Interviewer: The target is a PAAR motif-containing protein from Comamonadaceae.

Target sequence: MTTVVSSEPSAAVIERQTSVVVTREGGKTHVVQQPAPPQVVVTRGIPGPEGKRGPVGPAGDAITVKVGPSPISGHSVVACNAQGELIAADSTIPSHRGAVLGVVADAYSPGDDAVVQTGFVLEHSGWTWAPGPVLVGLAGQLAQAPPAGALFAQVIGQALSATRILIDINPPITLA

Starting minibinder: MIEKMLKTLNKKELINVIADYRQLVELYAKNIKKYKKKGGKKKDRRIIRRVKRSKRRNEEYIKLAIERLKELA

Designer: All structures and outcomes here are computer predictions, and none is a measurement.

Interviewer: What does the binder mutation K34R do?

Designer: Predicted binding is far weaker. Lys34, in the binder's second helix, has no lasting contact with the target, and arginine keeps its positive charge, yet the mutant cannot be placed on the target with confidence. The contacts don't explain this, and the starting design remains the baseline.

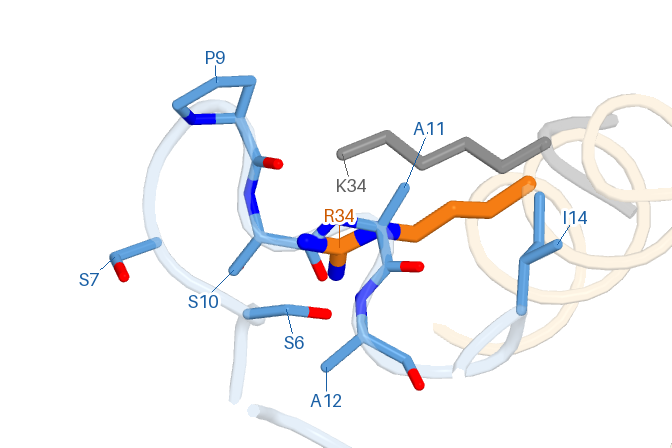
K34R overlaid on the earlier pose, with the old side chain gray, the new one orange and target residues, including Pro9, Ser10 and Ala11, blue. In every panel, a dashed line is a polar contact in that particular model; the text goes by what most predictions agree on, which may be fewer bonds.

Interviewer: What about K38I, further along that helix?

Designer: It ranks far worse and is dropped. Lys38 also makes no consistent target contact, and with isoleucine the binder's position becomes uncertain. A greasy, branched side chain may suit this lysine-rich stretch poorly, but that is a guess.

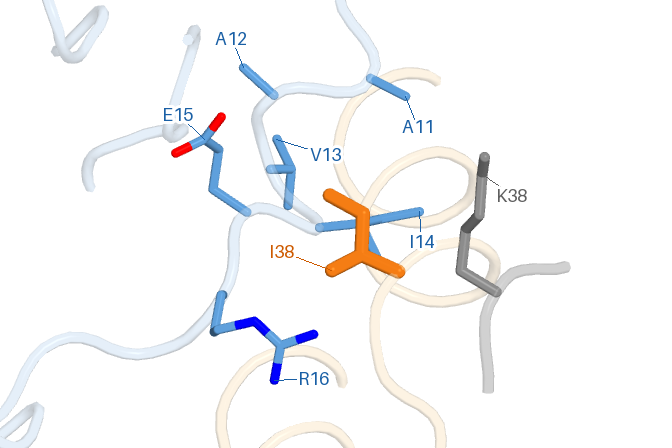
K38I overlaid on the earlier pose, near target residues Val13, Ile14, Glu15 and Arg16.

Interviewer: And N31Q, which lengthens an amide side chain by one carbon?

Designer: Computed binding goes down sharply, so Asn31 stays. It rests against the target's Ile173, in a loop, whereas the glutamine mutant has no reliable placement. The extra length may fit badly there, though there is no trustworthy structure to show it.

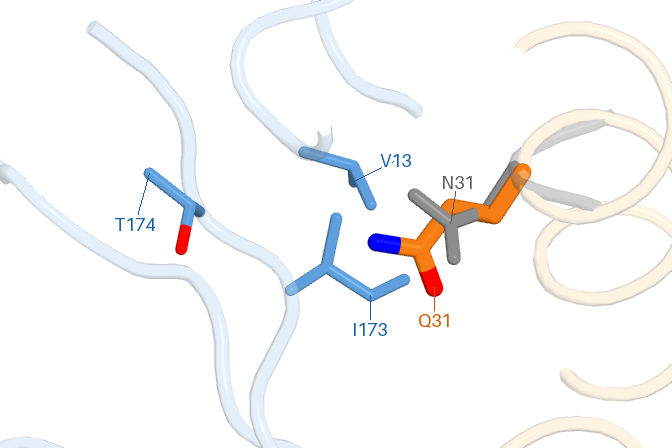
N31Q overlaid on the earlier pose, with target residues Val13, Ile173 and Thr174.

Interviewer: How does E13Q fare?

Designer: It is a much poorer predicted binder. The binder's Glu13, early in the second helix, lies against the target's Leu160 and forms a salt bridge with its Arg164. Glutamine has a similar shape but no charge, and no dependable complex emerges. Losing the charge pair is a plausible cause, although mutations away from the contacts have been just as disruptive. The baseline is unchanged.

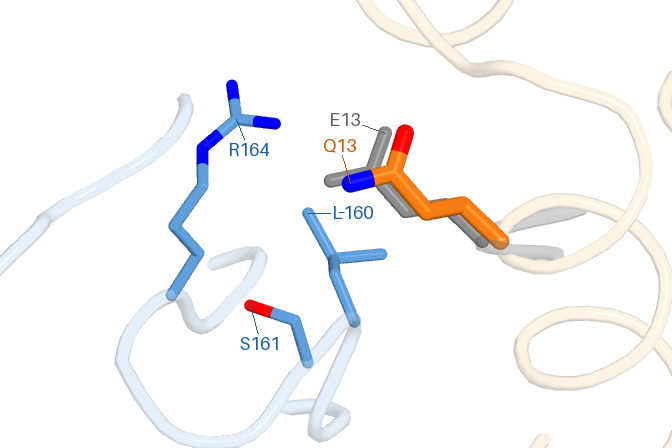
E13Q overlaid on the earlier pose, with target residues Leu160, Ser161 and Arg164.

Interviewer: What happens with D20S and S54R together?

Designer: Predicted binding is far stronger, and this mutant becomes the baseline. In the second helix, Asp20 hydrogen-bonds to the backbone of the target's Gly132 and Ala159 and sits against Gly132, Pro133 and Gln158. Ser20 gives up Ala159 and Pro133, keeps the rest and adds a hydrogen bond to Gln158. A small, neutral hydroxyl may be easier to bury there than a carboxylate.

In the third helix, Ser54 hydrogen-bonds to the target's Asn170 and touches Pro171. Arg54 lies against both and bonds to the backbone of Ile169 instead. The binder shifts, bringing its Asn16 against the target's Pro131, while its Tyr28 stops packing against Pro171. With both mutations made at once, neither can take the credit alone.

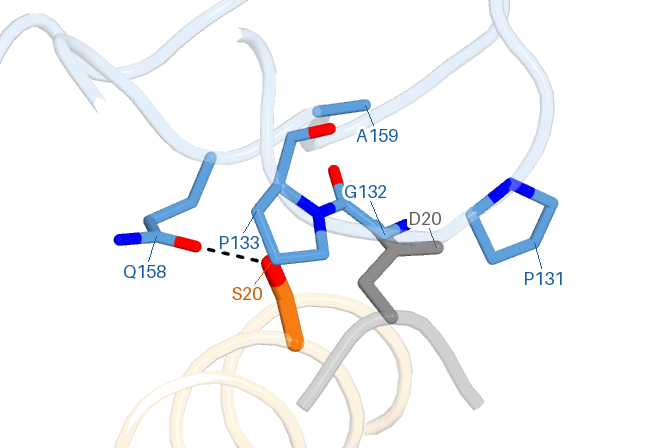
D20S with target residues Pro131, Gly132, Pro133, Gln158 and Ala159.

Interviewer: On that baseline, what do M5Q and R57Y do?

Designer: The mutant is far inferior by the score and is set aside. Gln5, in the first helix, still touches the target's Phe120 and Leu166 as Met5 does, but it brings a polar amide to a hydrophobic patch. In the third helix, Arg57 forms a salt bridge with the target's Asp168, while Tyr57 holds no stable contact.

As the binder moves, it picks up contacts through its Met1, Ile2 and Tyr28, but its Leu24 leaves the target's Asn170, Asn31 leaves Ile173, and Tyr28 loses its hydrogen bond to the backbone of Pro171. Either mutation could be responsible.

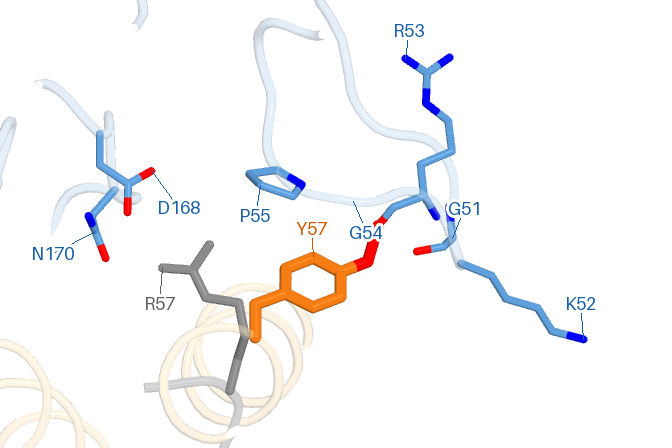
R57Y with target residues including Arg53, Asp168 and Asn170.

Interviewer: What about L24Y?

Designer: Computed binding goes down steeply, and the baseline holds. Leu24, midway along the binder's second helix, nestles against the target's Val155 and Asn170. With tyrosine there is no convincing arrangement of the two proteins, perhaps because the large, rigid ring doesn't fit the space.

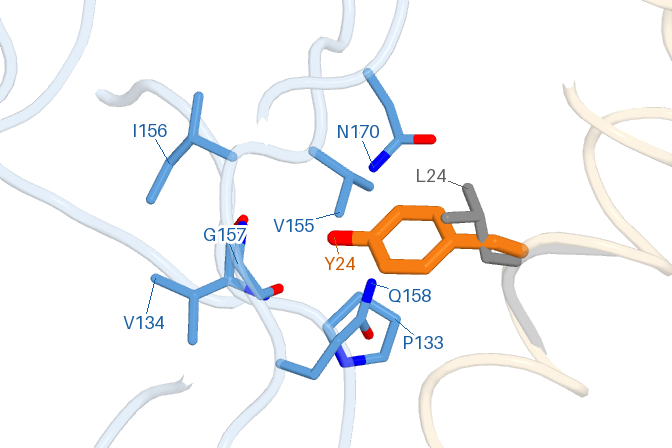
L24Y overlaid on the earlier pose, with target residues including Pro133, Val155, Gln158 and Asn170.

Interviewer: And L24E at the same position?

Designer: That also ranks far worse, so leucine stays. Glu24 still touches the target's Val155 and forms hydrogen bonds to Gln158 and Asn170. But the binder shifts, and the hydrogen bonds from its Tyr28 to the Pro171 backbone and from its Asn58 to Asn170 disappear. The new bonds probably don't repay those losses and the cost of putting a charge against a hydrophobic side chain.

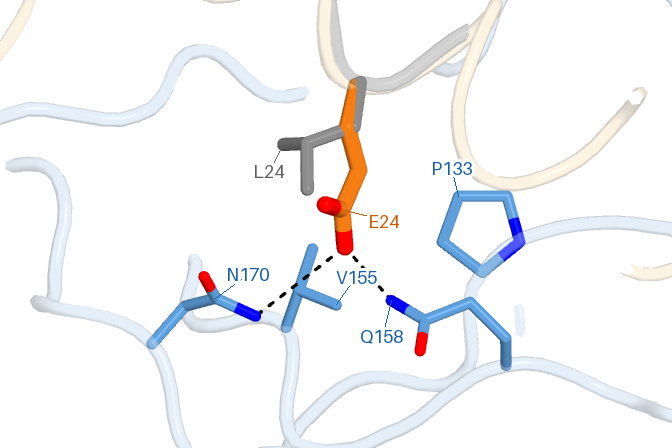
L24E with the old binder overlaid on the new pose, beside target residues Pro133, Val155, Gln158 and Asn170.

Interviewer: How does the combination of K4L and Y61W do?

Designer: It is a far poorer predicted binder, and neither mutation is kept. Position 4, in the first helix, has no persistent target contact as lysine or leucine. In the third helix, Tyr61 only grazes the target's Asp168, whereas Trp61 presses against it. The binder shifts, and its Arg54 gains a salt bridge with Asp168. These added contacts don't explain the decline, and the two mutations cannot be separated.

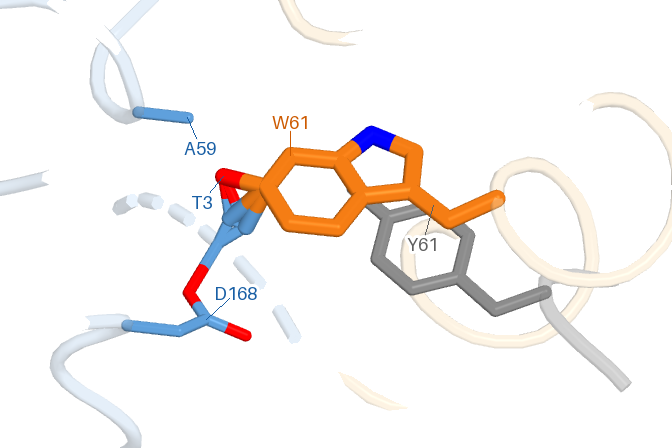
Y61W with target residues Thr3, Ala59 and Asp168.

Interviewer: What does R54A do?

Designer: Predicted binding is stronger, making this the new baseline. Ala54 gives up arginine's hydrogen bond to the target's Ile169 backbone and its contact with Asn170, retaining only Pro171. The binder adjusts, and its Tyr28 packs against Pro171 again. A small side chain may leave room for that ring to settle, and alanine also suits a helix. Since arginine is dispensable, Ser20 looks the likelier source of the earlier gain, though it is never tested alone.

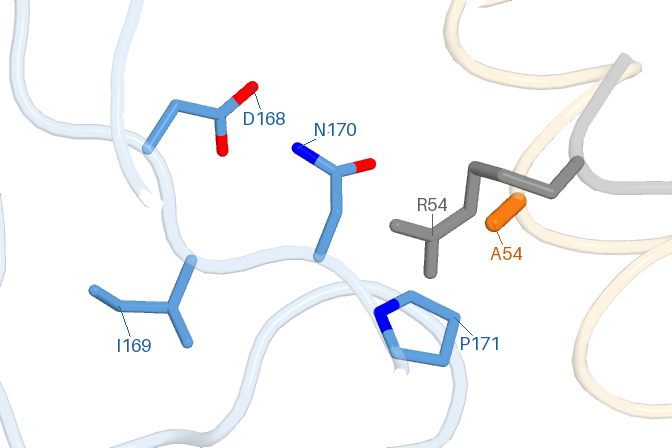
R54A with target residues Asp168, Ile169, Asn170 and Pro171.

Interviewer: What about I2V with R57K?

Designer: The mutant ranks about the same, so the baseline stands. In the first helix, Ile2 just brushes the target's Leu166, while Val2 meets Gln158 in what is a different pose. Lys57 reproduces both the salt bridge to the target's Asp168 and the hydrogen bond to Asn170 made by Arg57. This suggests that either positive side chain can serve there.

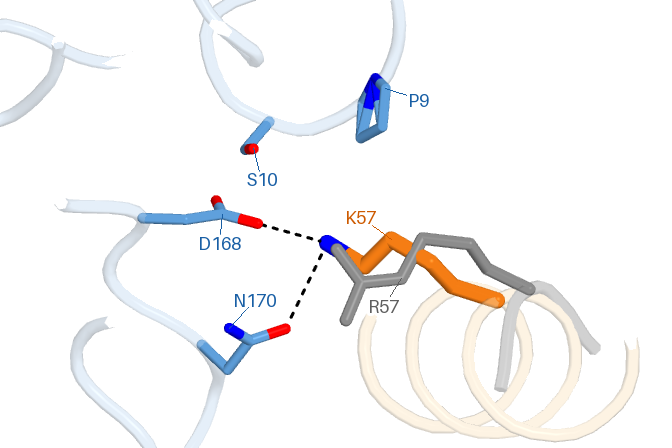
R57K with the old binder overlaid on the new pose, beside target residues including Asp168 and Asn170.

Interviewer: And I2V with S20Q?

Designer: Computed binding goes down heavily, and both are discarded. Ile2 has little contact to lose, but Ser20 touches and hydrogen-bonds to the target's Gly132 and Gln158. The mutant has no well-defined position on the target. Because Val2 is tolerated alongside Lys57, suspicion falls on Gln20, which may be too long for a spot so close to the target's backbone.

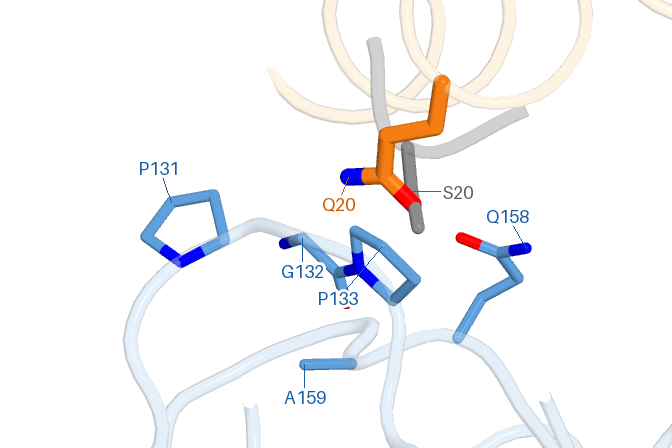
S20Q with target residues Pro131, Gly132, Pro133, Gln158 and Ala159.

Interviewer: How does L24I compare with the baseline?

Designer: Predicted binding is weaker, though the drop is smaller than with tyrosine or glutamate, and Leu24 is retained. Ile24 keeps the target's Val155 but trades Asn170 for Pro133. The binder shifts and gains contacts from its Tyr28 to Asn170, Val51 to Ile173 and Arg57 to the Ile169 backbone. Meanwhile its Met5 leaves the target's Val121, Glu13 comes off Leu160, and Asn16 loses its bond to the Leu160 backbone. Branching nearer the main chain seems to favor one end of the interface at the other's expense.

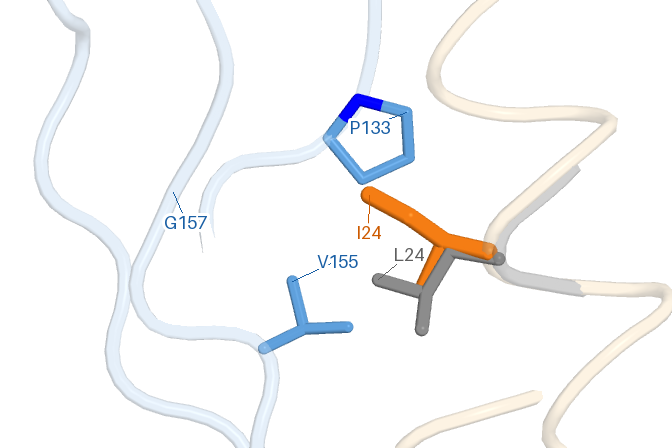
L24I with the old binder overlaid on the new pose, beside target residues Pro133, Val155 and Gly157.

Interviewer: What happens when E13Q is paired with S20Q?

Designer: The pair is far inferior by the score and is not carried forward. It removes the charge that Glu13 offers the target's Arg164 and the small hydroxyl that Ser20 offers Gly132 and Gln158, and no credible complex is predicted. E13Q alone has that effect on the starting design, so this says little more about Gln20.

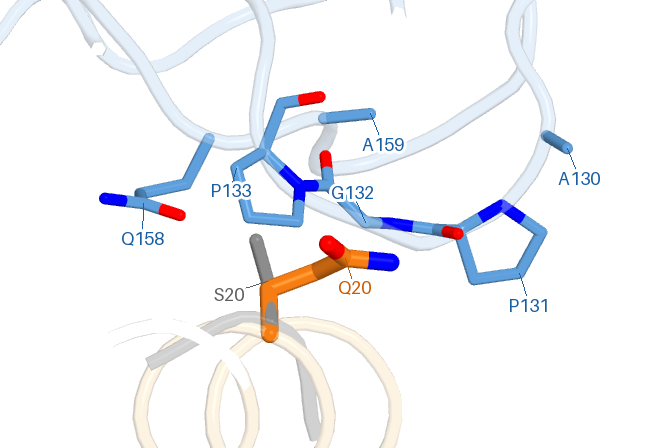
S20Q overlaid on the earlier pose, with target residues including Gly132, Pro133, Gln158 and Ala159.

Interviewer: And K34R on the current baseline?

Designer: Computed binding is essentially unchanged, so Lys34 stays. The binder moves somewhat, but neither lysine nor arginine engages the target consistently. The same mutation sharply lowers the starting design's ranking, which may mean that design is only marginally placed and easily upset. A mutation's effect can depend on the sequence around it.

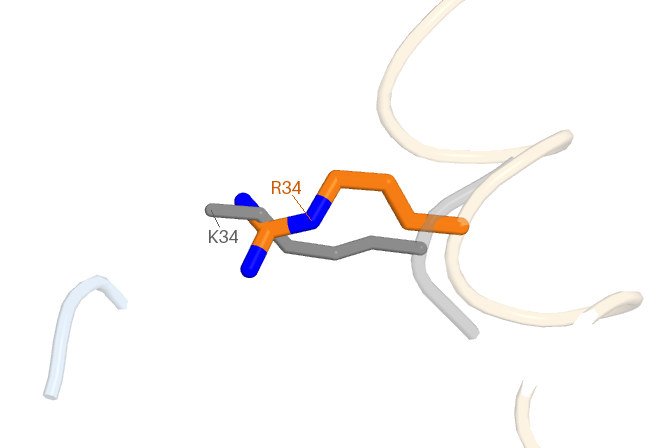
K34R, with no target residue near enough to be drawn.

Interviewer: Which design comes out best overall?

Designer: The one carrying D20S and S54A relative to the start. It is a far better predicted binder, with a confidently modelled interface.

Its sequence is: MIEKMLKTLNKKELINVIASYRQLVELYAKNIKKYKKKGGKKKDRRIIRRVKRAKRRNEEYIKLAIERLKELA

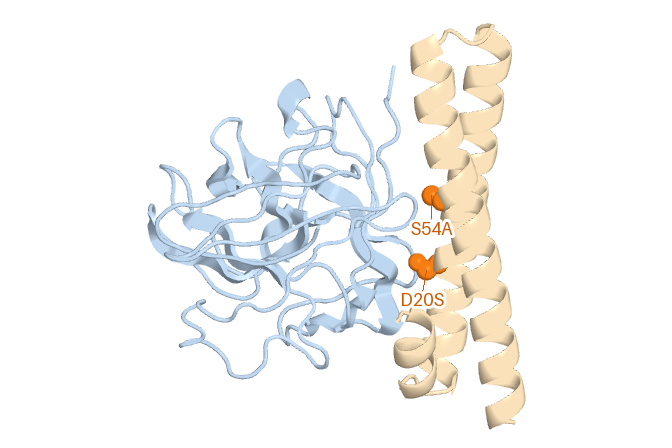
The whole final complex, with the target pale blue, the binder pale orange and the side chains that differ from the start as orange spheres.

Interviewer: What does this target want from a binder?

Designer: The predictions favor a helix running from the target's Leu160 to its Ile173. Along it, they favor negatively charged Glu13 opposite the target's Arg164, small polar Ser20 at Gly132 and Gln158, and hydrophobic Leu24 against Val155 and Asn170. Tyr28 and compact Asn31 meet the loop bearing Pro171 and Ile173. On the binder's third helix, they favor small Ala54 beside Pro171 and arginine or lysine at 57 facing Asp168.

Other binder residues support the interface without being tested individually. Met5 covers the target's Phe120 and Val121, while Leu9, Asn16 and Val17 gather around Leu160. Gln23 meets Pro133, Leu27 meets Ile173, and Tyr21 and Asn58 hydrogen-bond to Asp168 and Asn170, respectively.

The predictions argue against neutralizing position 13, lengthening 31, or replacing Leu24 with a ring, a charge or even isoleucine. Less directly, they discourage glutamine at 20 and losing the positive charge at 57. Extra contacts are no guarantee of stronger predicted binding, especially when they displace ones already in place.